# Tuning an antibody against a MarR family regulator

The target was a DNA-binding MarR family transcriptional regulator from Paraburkholderia.

Target sequence: MFDHCLYFNSSALSRLVEREWGAVYAGFGLTPPQGFVLRVVLATPGCLSSQVADLLGIARPTATRLLDNLSDKGLVERRQGETDGREWRVYATRAGKALERPINEASAQIAKNLRARVGPELFEAAVTSMHNVRKALG

Starting antibody Fv: VH: QVQLQHSGGGLEQPGGSLRISCAASGFTKGPQLMSWVRQAPGKGLQWVSTIFFNVRLIHYADSVRGRFTVSRDTSKNMVYLQMNSLRVEDTALYYCVKVEGEDEFWGQGTLVTVSS VL: DIQMTQSPATLSVSPGETVTLSCRASQSVEDNLAWYRHKAGQAPMILVSGASRRLSGAPARFSGSGYGTEFTLTITSLQSEDFAVYYCLQFGHLSETFGQGTKVEVK

Modelled complex:
């Protein structure tokens, strides 16, 4: 019925993909949003919560809540900035760093499985198209 | 106040089995990682195994893989090391180590002696 | 698989001196390197993590540096409790590896 609607298709696809990643991240005691925030902090030590929000395309209060959750789990910590004491920079803890390789390997495996199920050509075209539309709308 | 309490240990013959344990108390956040580290007499520190409490991931040093098994009781904040097929070179003081965020806590160790 | 080599094996120094200990990894561990002090009769104490970040329980006289494969720990103005064995630990891979240790002893 709504096969030509961008909103319908993106929302429906998001729910399907979220189930796949949800199962993977649950094995780490994380939700997919928590897992992606952790991966941003691991790749960008000393990032600000606003930078996390920008990179993931989420609202700043959402990024702060996810960082609080990760901090409560002992996976990240905040430190005051050296030049601006009002500035809080985020770093992964040793426990957070220890999860980096397992999480990346698990994420790569689910992407590989989905690519096989969808077909390599369709998968790559879909990811590229969705990325380009996201950039054009942002 | 964080405390790590060791129990078990003692003397065993080569080929035998022994279980040692470590209980953690006083943590403000639940444990994320616990490790076993050992030191043989006159030797340096050697990592044995790490268990991720939030995830069922356990890694072992090559020298103990297949012979040692780590397990946990998350309700009691307990970690166990089951040591099978013991060898003389497993003789060591065994430390449990808890990582909570950036903090690292060491127990005082449990002596395991393997000799005929 | 990753080997950690510490140098020197033994260092004989007087109290109040400044010393530098070295640790080399067989392959890059980035900044995933910790330093420990191990005094006889006590459990090891972590001093530095992340190669250069001194932990709150460690005295200010300890400082670490390095990235990749080459790391140093500097101890300024040695105190009596600093005569001990020092270990580096890599945790940048699934397995962890201690160096063999550097013994710092009184001259």

Nothing here was measured: all structures and binding outcomes are computational predictions.

## The CDR3 loops and their neighbors

The first design altered the binder by H:E102H (H: and L: mark the heavy and light chains, each numbered sequentially; target residues have no prefix). Its predicted grip stayed about the same, so the starting antibody remained the running best. In CDR-H3, the glutamate had hydrogen-bonded to the backbone of R94 but lay near the like charge of E77. Histidine bonded instead to E77, R79 and the backbone of A92, still resting on T93. The pose shifted and some heavy-chain packing was lost, perhaps offsetting those gains.

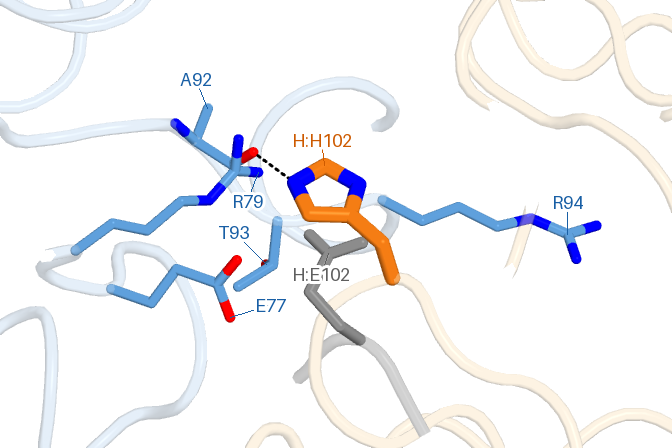
H:E102H near E77, R79 and T93, with the old side chain in gray, the new one in orange and target residues in blue. Each close-up shows one of several predicted models, with close polar atoms joined by dashes; some don't hold up in repeat predictions, and the text doesn't count them.

Next came H:V55Y with L:E96W; relative to the running best, predicted binding deteriorated. The CDR-H2 valine had rested on G27 and F28, and the CDR-L3 glutamate had formed a salt bridge with R94. The variant could not be placed reliably, so added bulk and the missing charge were both only suspects.

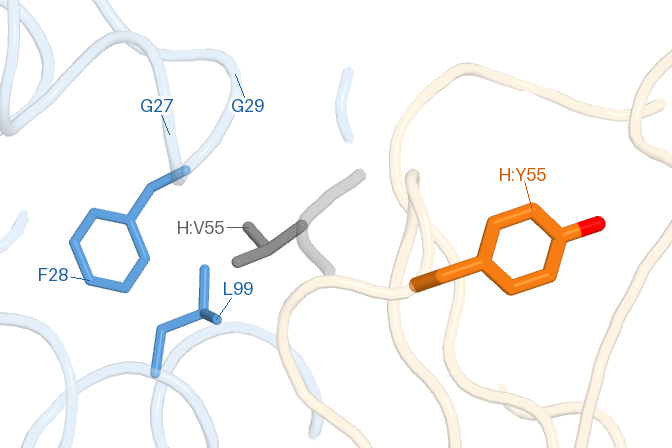
H:V55Y laid onto the earlier design's pose, beside G27, F28 and L99.

When L:G92D was introduced, the modelled complex was tighter, and this became the running best. The CDR-L3 glycine had only grazed R101, and the aspartate found no lasting partner. Nearby, L:L94 traded R101 for A98, which H:L33 released. These contacts did not explain the gain.

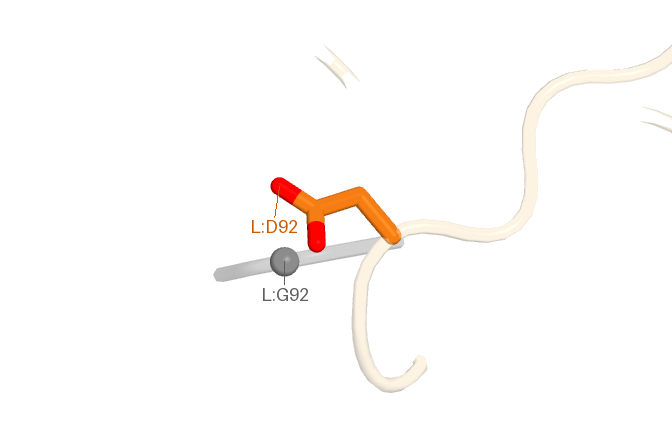
L:G92D, with no target residue close enough to be drawn.

With H:E104Q, binding was likely to be far poorer. This CDR-H3 glutamate had formed a salt bridge with R94, and no dependable pose emerged without it. Glutamine has nearly the same shape but is neutral, which suggested that the negative charge was what mattered.

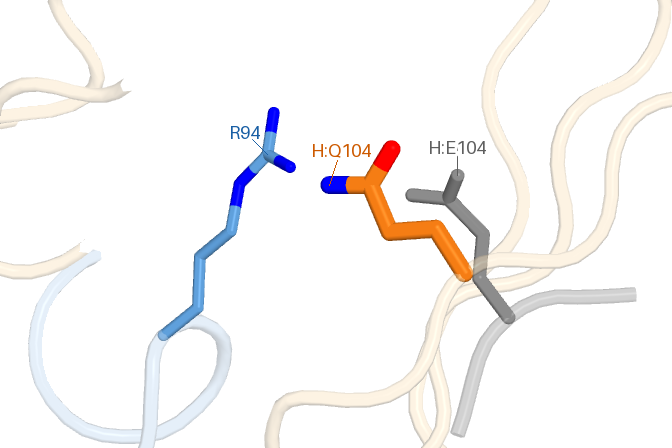
H:E104Q beside R94.

H:E102T seemed to diminish predicted affinity. The glutamate had lain against E77, while the threonine variant's placement was uncertain. Removing a repulsion between acids was apparently not enough, and the short, branched threonine may have lacked the reach of glutamate or histidine.

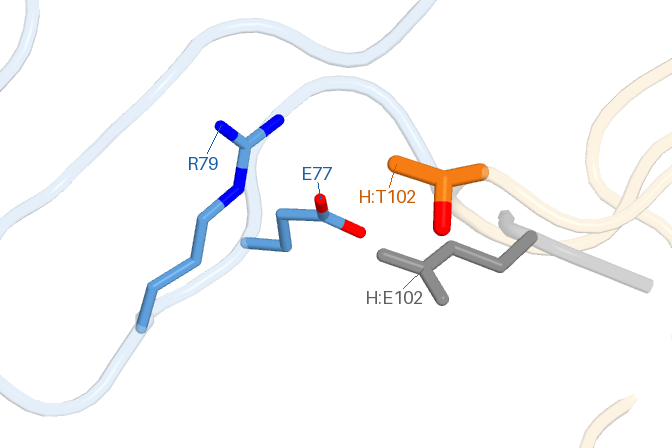
H:E102T near E77 and R79.

## The rim and the CDR1 loops

The binder was then altered by H:R56S and L:L89S. Its computed grip was essentially kept as it was, and neither substitution was retained. The CDR-H2 arginine had merely brushed G27, as the CDR-L3 leucine had R94, and neither serine made a consistent contact. There was probably little to lose.

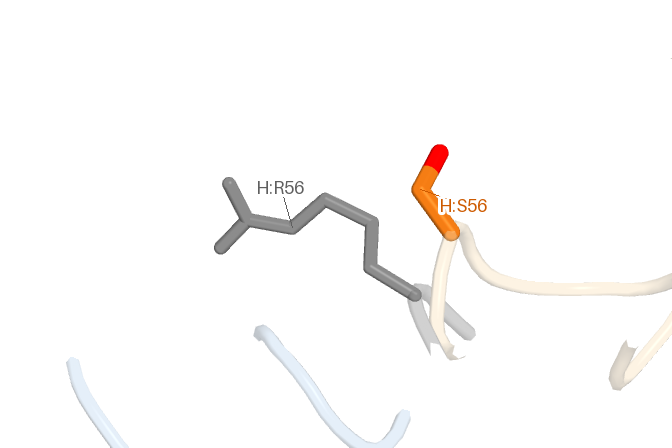
H:R56S, with no target residue near enough to show.

For H:E102R with L:N32Y, predicted binding fell below the running best. The pair replaced the glutamate against E77 and a CDR-L1 asparagine that hydrogen-bonded to K97. Arginine could in principle pair with E77, but without a trustworthy pose, neither substitution could be singled out.

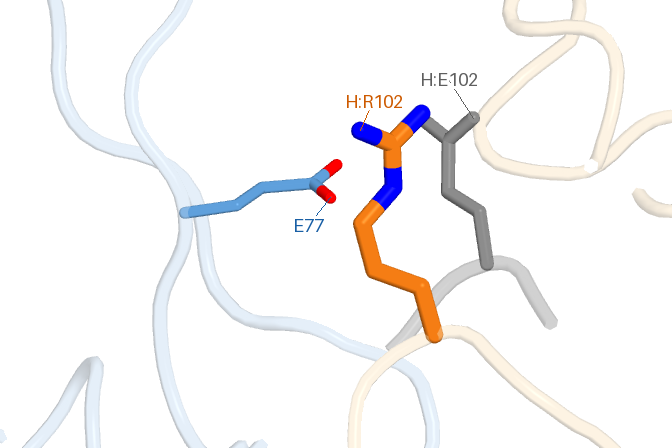
H:E102R beside E77.

When H:L33V was introduced, the complex was predicted to be weaker. The CDR-H1 leucine had nestled against A95, on the helix that carries R94. The variant's arrangement was unresolved, though valine, one carbon smaller, may have fallen short of that surface.

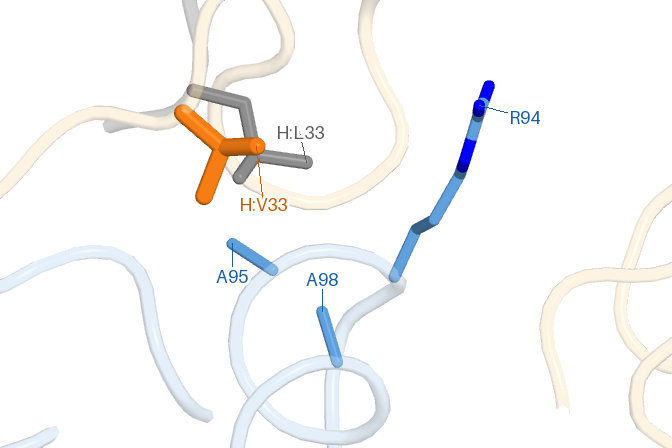
H:L33V near R94, A95 and A98.

With L:D31Y and L:E96G, binding was expected to be poorer. Both removed acids from salt bridges, with K97 and R94 respectively, and no reliable pose remained. Both designs that replaced L:E96 had lost ground, hinting that its charge mattered, though neither changed it alone.

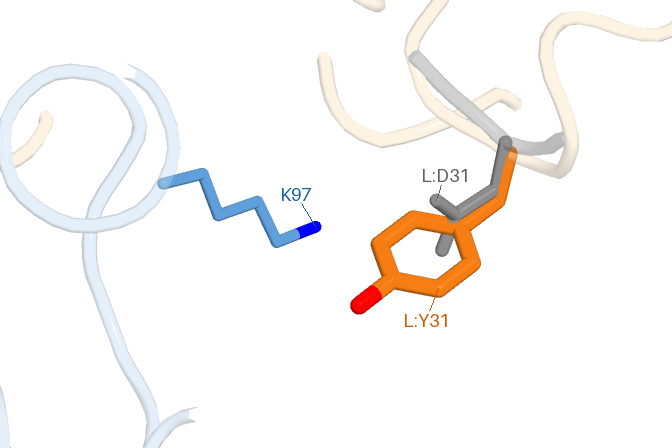
L:D31Y laid onto the earlier design's pose, beside K97.

## Around F28, P45 and R101

H:V55A with L:L94D seemed to leave computed affinity intact, and the running best stood. The smaller alanine kept F28 but lost G27, while the CDR-L3 aspartate exchanged leucine's packing against A98 for a salt bridge with R101. A loss and a gain may have cancelled.

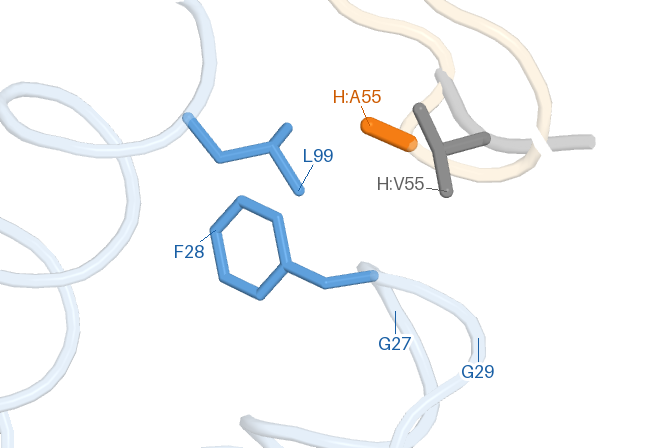
H:V55A near G27, F28 and L99.

The binder was next altered by H:P31I, H:E102H and L:D31P. Its predicted grip tightened, and all three were carried forward. Where the CDR-H1 proline had made no stable contact, isoleucine lay against L75 and formed a backbone-to-backbone hydrogen bond with K73. Histidine replaced the repulsion at E77 with a hydrogen bond, and L:R53 gained a salt bridge to the same acid. The new CDR-L1 proline gave up the K97 salt bridge to sit against P45 and Y91. Histidine alone had made little difference earlier, so the gain may have depended on its companions.

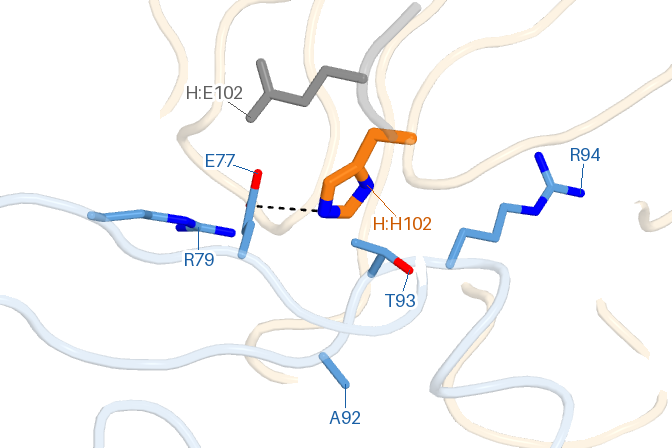
H:E102H among E77, R79, A92 and T93.

Then came H:L57Y with L:E30K; modelled binding improved, giving a new running best. The CDR-H2 leucine had touched F28 and P102, whereas tyrosine left F28, kept P102 and reached R101 with a hydrogen bond. In CDR-L1, lysine leaned on P45, where glutamate had had no regular partner. L:D92 also gained a backbone hydrogen bond with K97. Either substitution could have supplied the benefit.

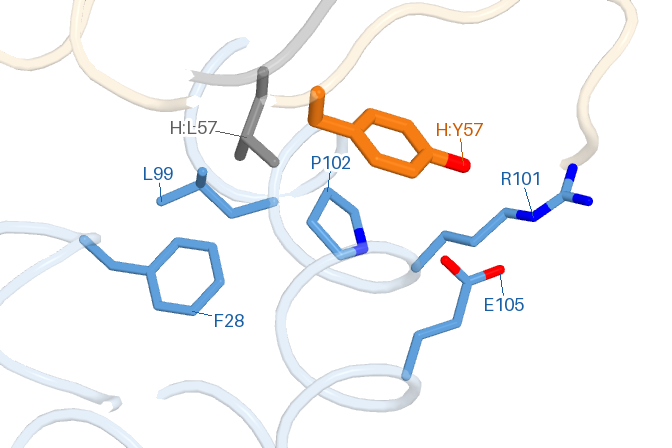
H:L57Y near F28, R101 and P102.

When H:Y57V and L:N32Y were introduced, the computed complex was tighter, and both were kept. Valine surrendered R101 and settled against F28 and P102, while neighboring H:H59 gained contact with P102 and a hydrogen bond to the backbone of A98. The light-chain tyrosine spanned P45 and K97, where asparagine had reached only K97. Closer packing at either site might have helped. L:N32Y was evidently tolerated here, despite its earlier showing alongside H:E102R.

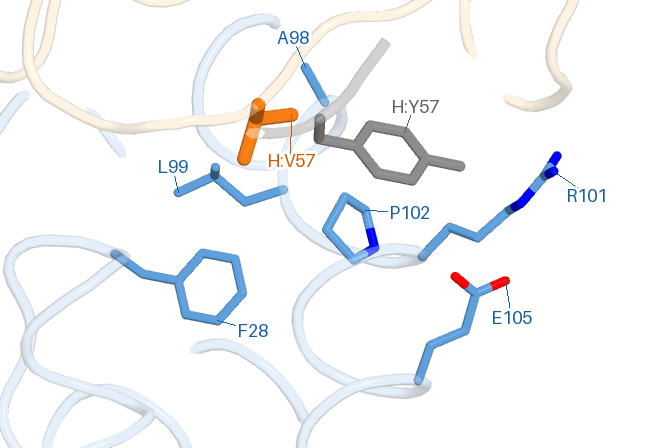
H:Y57V near F28, A98, R101 and P102.

With L:V29I and L:L94E, binding was predicted to be better, and the pair joined the running best. Neither residue at L:29 held on to the target. At L:94, leucine had only skimmed R101, but glutamate lay along it and formed a salt bridge. That pairing was the more visible explanation, although an indirect effect of the isoleucine remained possible, and aspartate's bridge had brought no net gain alongside H:V55A.

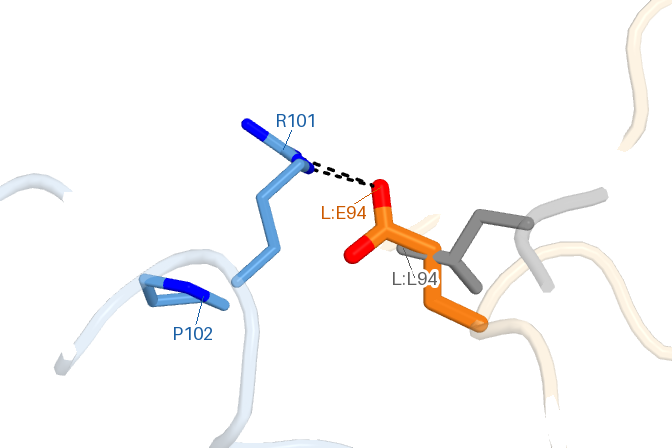
L:L94E beside R101 and P102.

## The CDR2 loops and nearby packing

H:F52L with H:V55P seemed to diminish modelled affinity. Leucine kept A98 and L99 but lost the phenylalanine's contact with A95. Proline touched L99 as well as F28, yet H:V57 came away from both, and H:H59 left P102. Together the substitutions probably disturbed the fit of CDR-H2 over this hydrophobic patch.

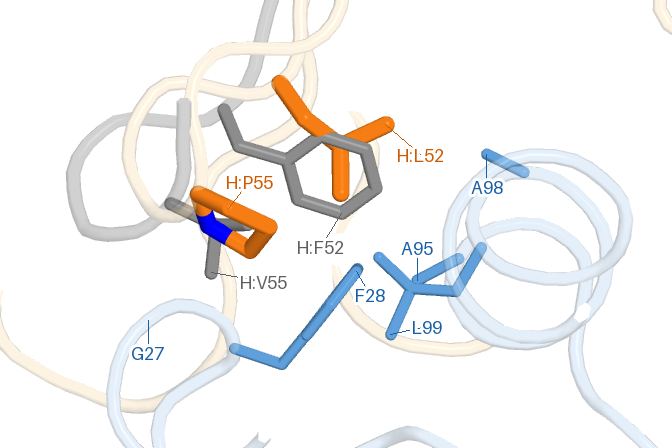
H:F52L and H:V55P near F28, A95, A98 and L99.

The binder was altered by L:Y32L and L:S52Y, and its predicted grip loosened greatly. Leucine held K97 but lost the ring's contacts with P45 and A92. In CDR-L2, tyrosine lay against R79 without the hydrogen bond that serine had made. Lost coverage, the lost bond or both could have been responsible.

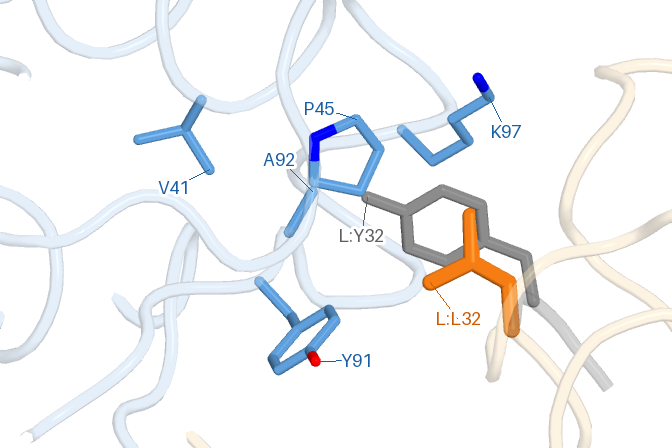
L:Y32L near P45, A92 and K97.

For H:L33F with L:R53T, computed binding persisted about unchanged, and the pair was not adopted. Phenylalanine extended leucine's contact with A95 to R94 and A98, while threonine swapped the E77 salt bridge for a hydrogen bond with R79. Broader packing may have balanced the lost charge pair.

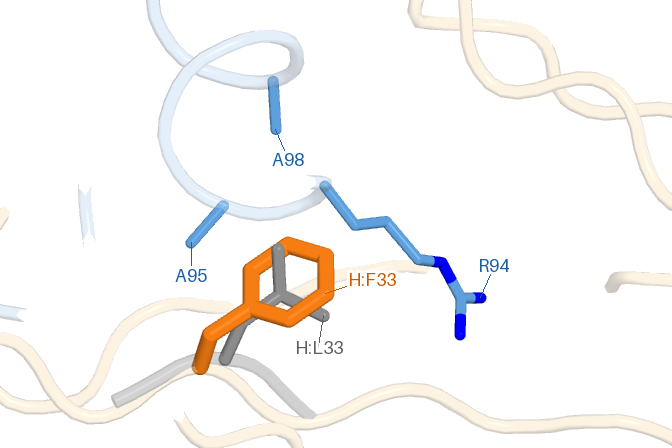
H:L33F beside R94, A95 and A98.

## The whole interface

The overall best was the design completed by L:V29I and L:L94E. It also carried H:P31I, H:L57V, H:E102H, L:E30K, L:D31P, L:N32Y and L:G92D. It was predicted to bind far better than the start, with a confidently modelled interface.

Final sequence: VH: QVQLQHSGGGLEQPGGSLRISCAASGFTKGIQLMSWVRQAPGKGLQWVSTIFFNVRVIHYADSVRGRFTVSRDTSKNMVYLQMNSLRVEDTALYYCVKVEGHDEFWGQGTLVTVSS VL: DIQMTQSPATLSVSPGETVTLSCRASQSIKPYLAWYRHKAGQAPMILVSGASRRLSGAPARFSGSGYGTEFTLTITSLQSEDFAVYYCLQFDHESETFGQGTKVEVK

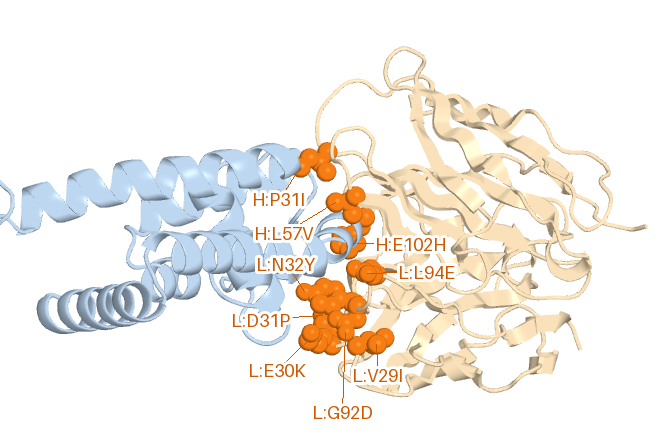
The final complex, with the target in pale blue, the binder in pale orange and side chains that differ from the start as orange spheres.

The predictions favored acidic side chains facing the target's basic helix. R94 was held by H:E104 and L:E96, with a hydrogen bond from L:Y36 and packing from L:F91 and H:V99. Farther along, L:D92 paired with K97 and L:E94 with R101. The evidence for charge was clearest at H:104.

Around those pairs, the predictions favored fitted nonpolar contacts: phenylalanine at H:52 over A95, A98 and L99, valines at H:55 and H:57 against F28, a side chain at least as large as leucine at H:33, and tyrosine at L:32 across P45, A92 and K97. H:I31 and L:P31 covered L75 and Y91. The strand bearing E77 and R79 suited polar partners, namely H:H102, L:R53 and the small L:S52. Many of these preferences rested on combined substitutions.

The predictions argued against neutralizing H:E104, shortening H:L33 or placing threonine at H:102. More tentatively, they disfavored removing the acid at L:96, putting arginine at H:102, enlarging L:S52, or trading the rings at H:52 and L:32 for leucine.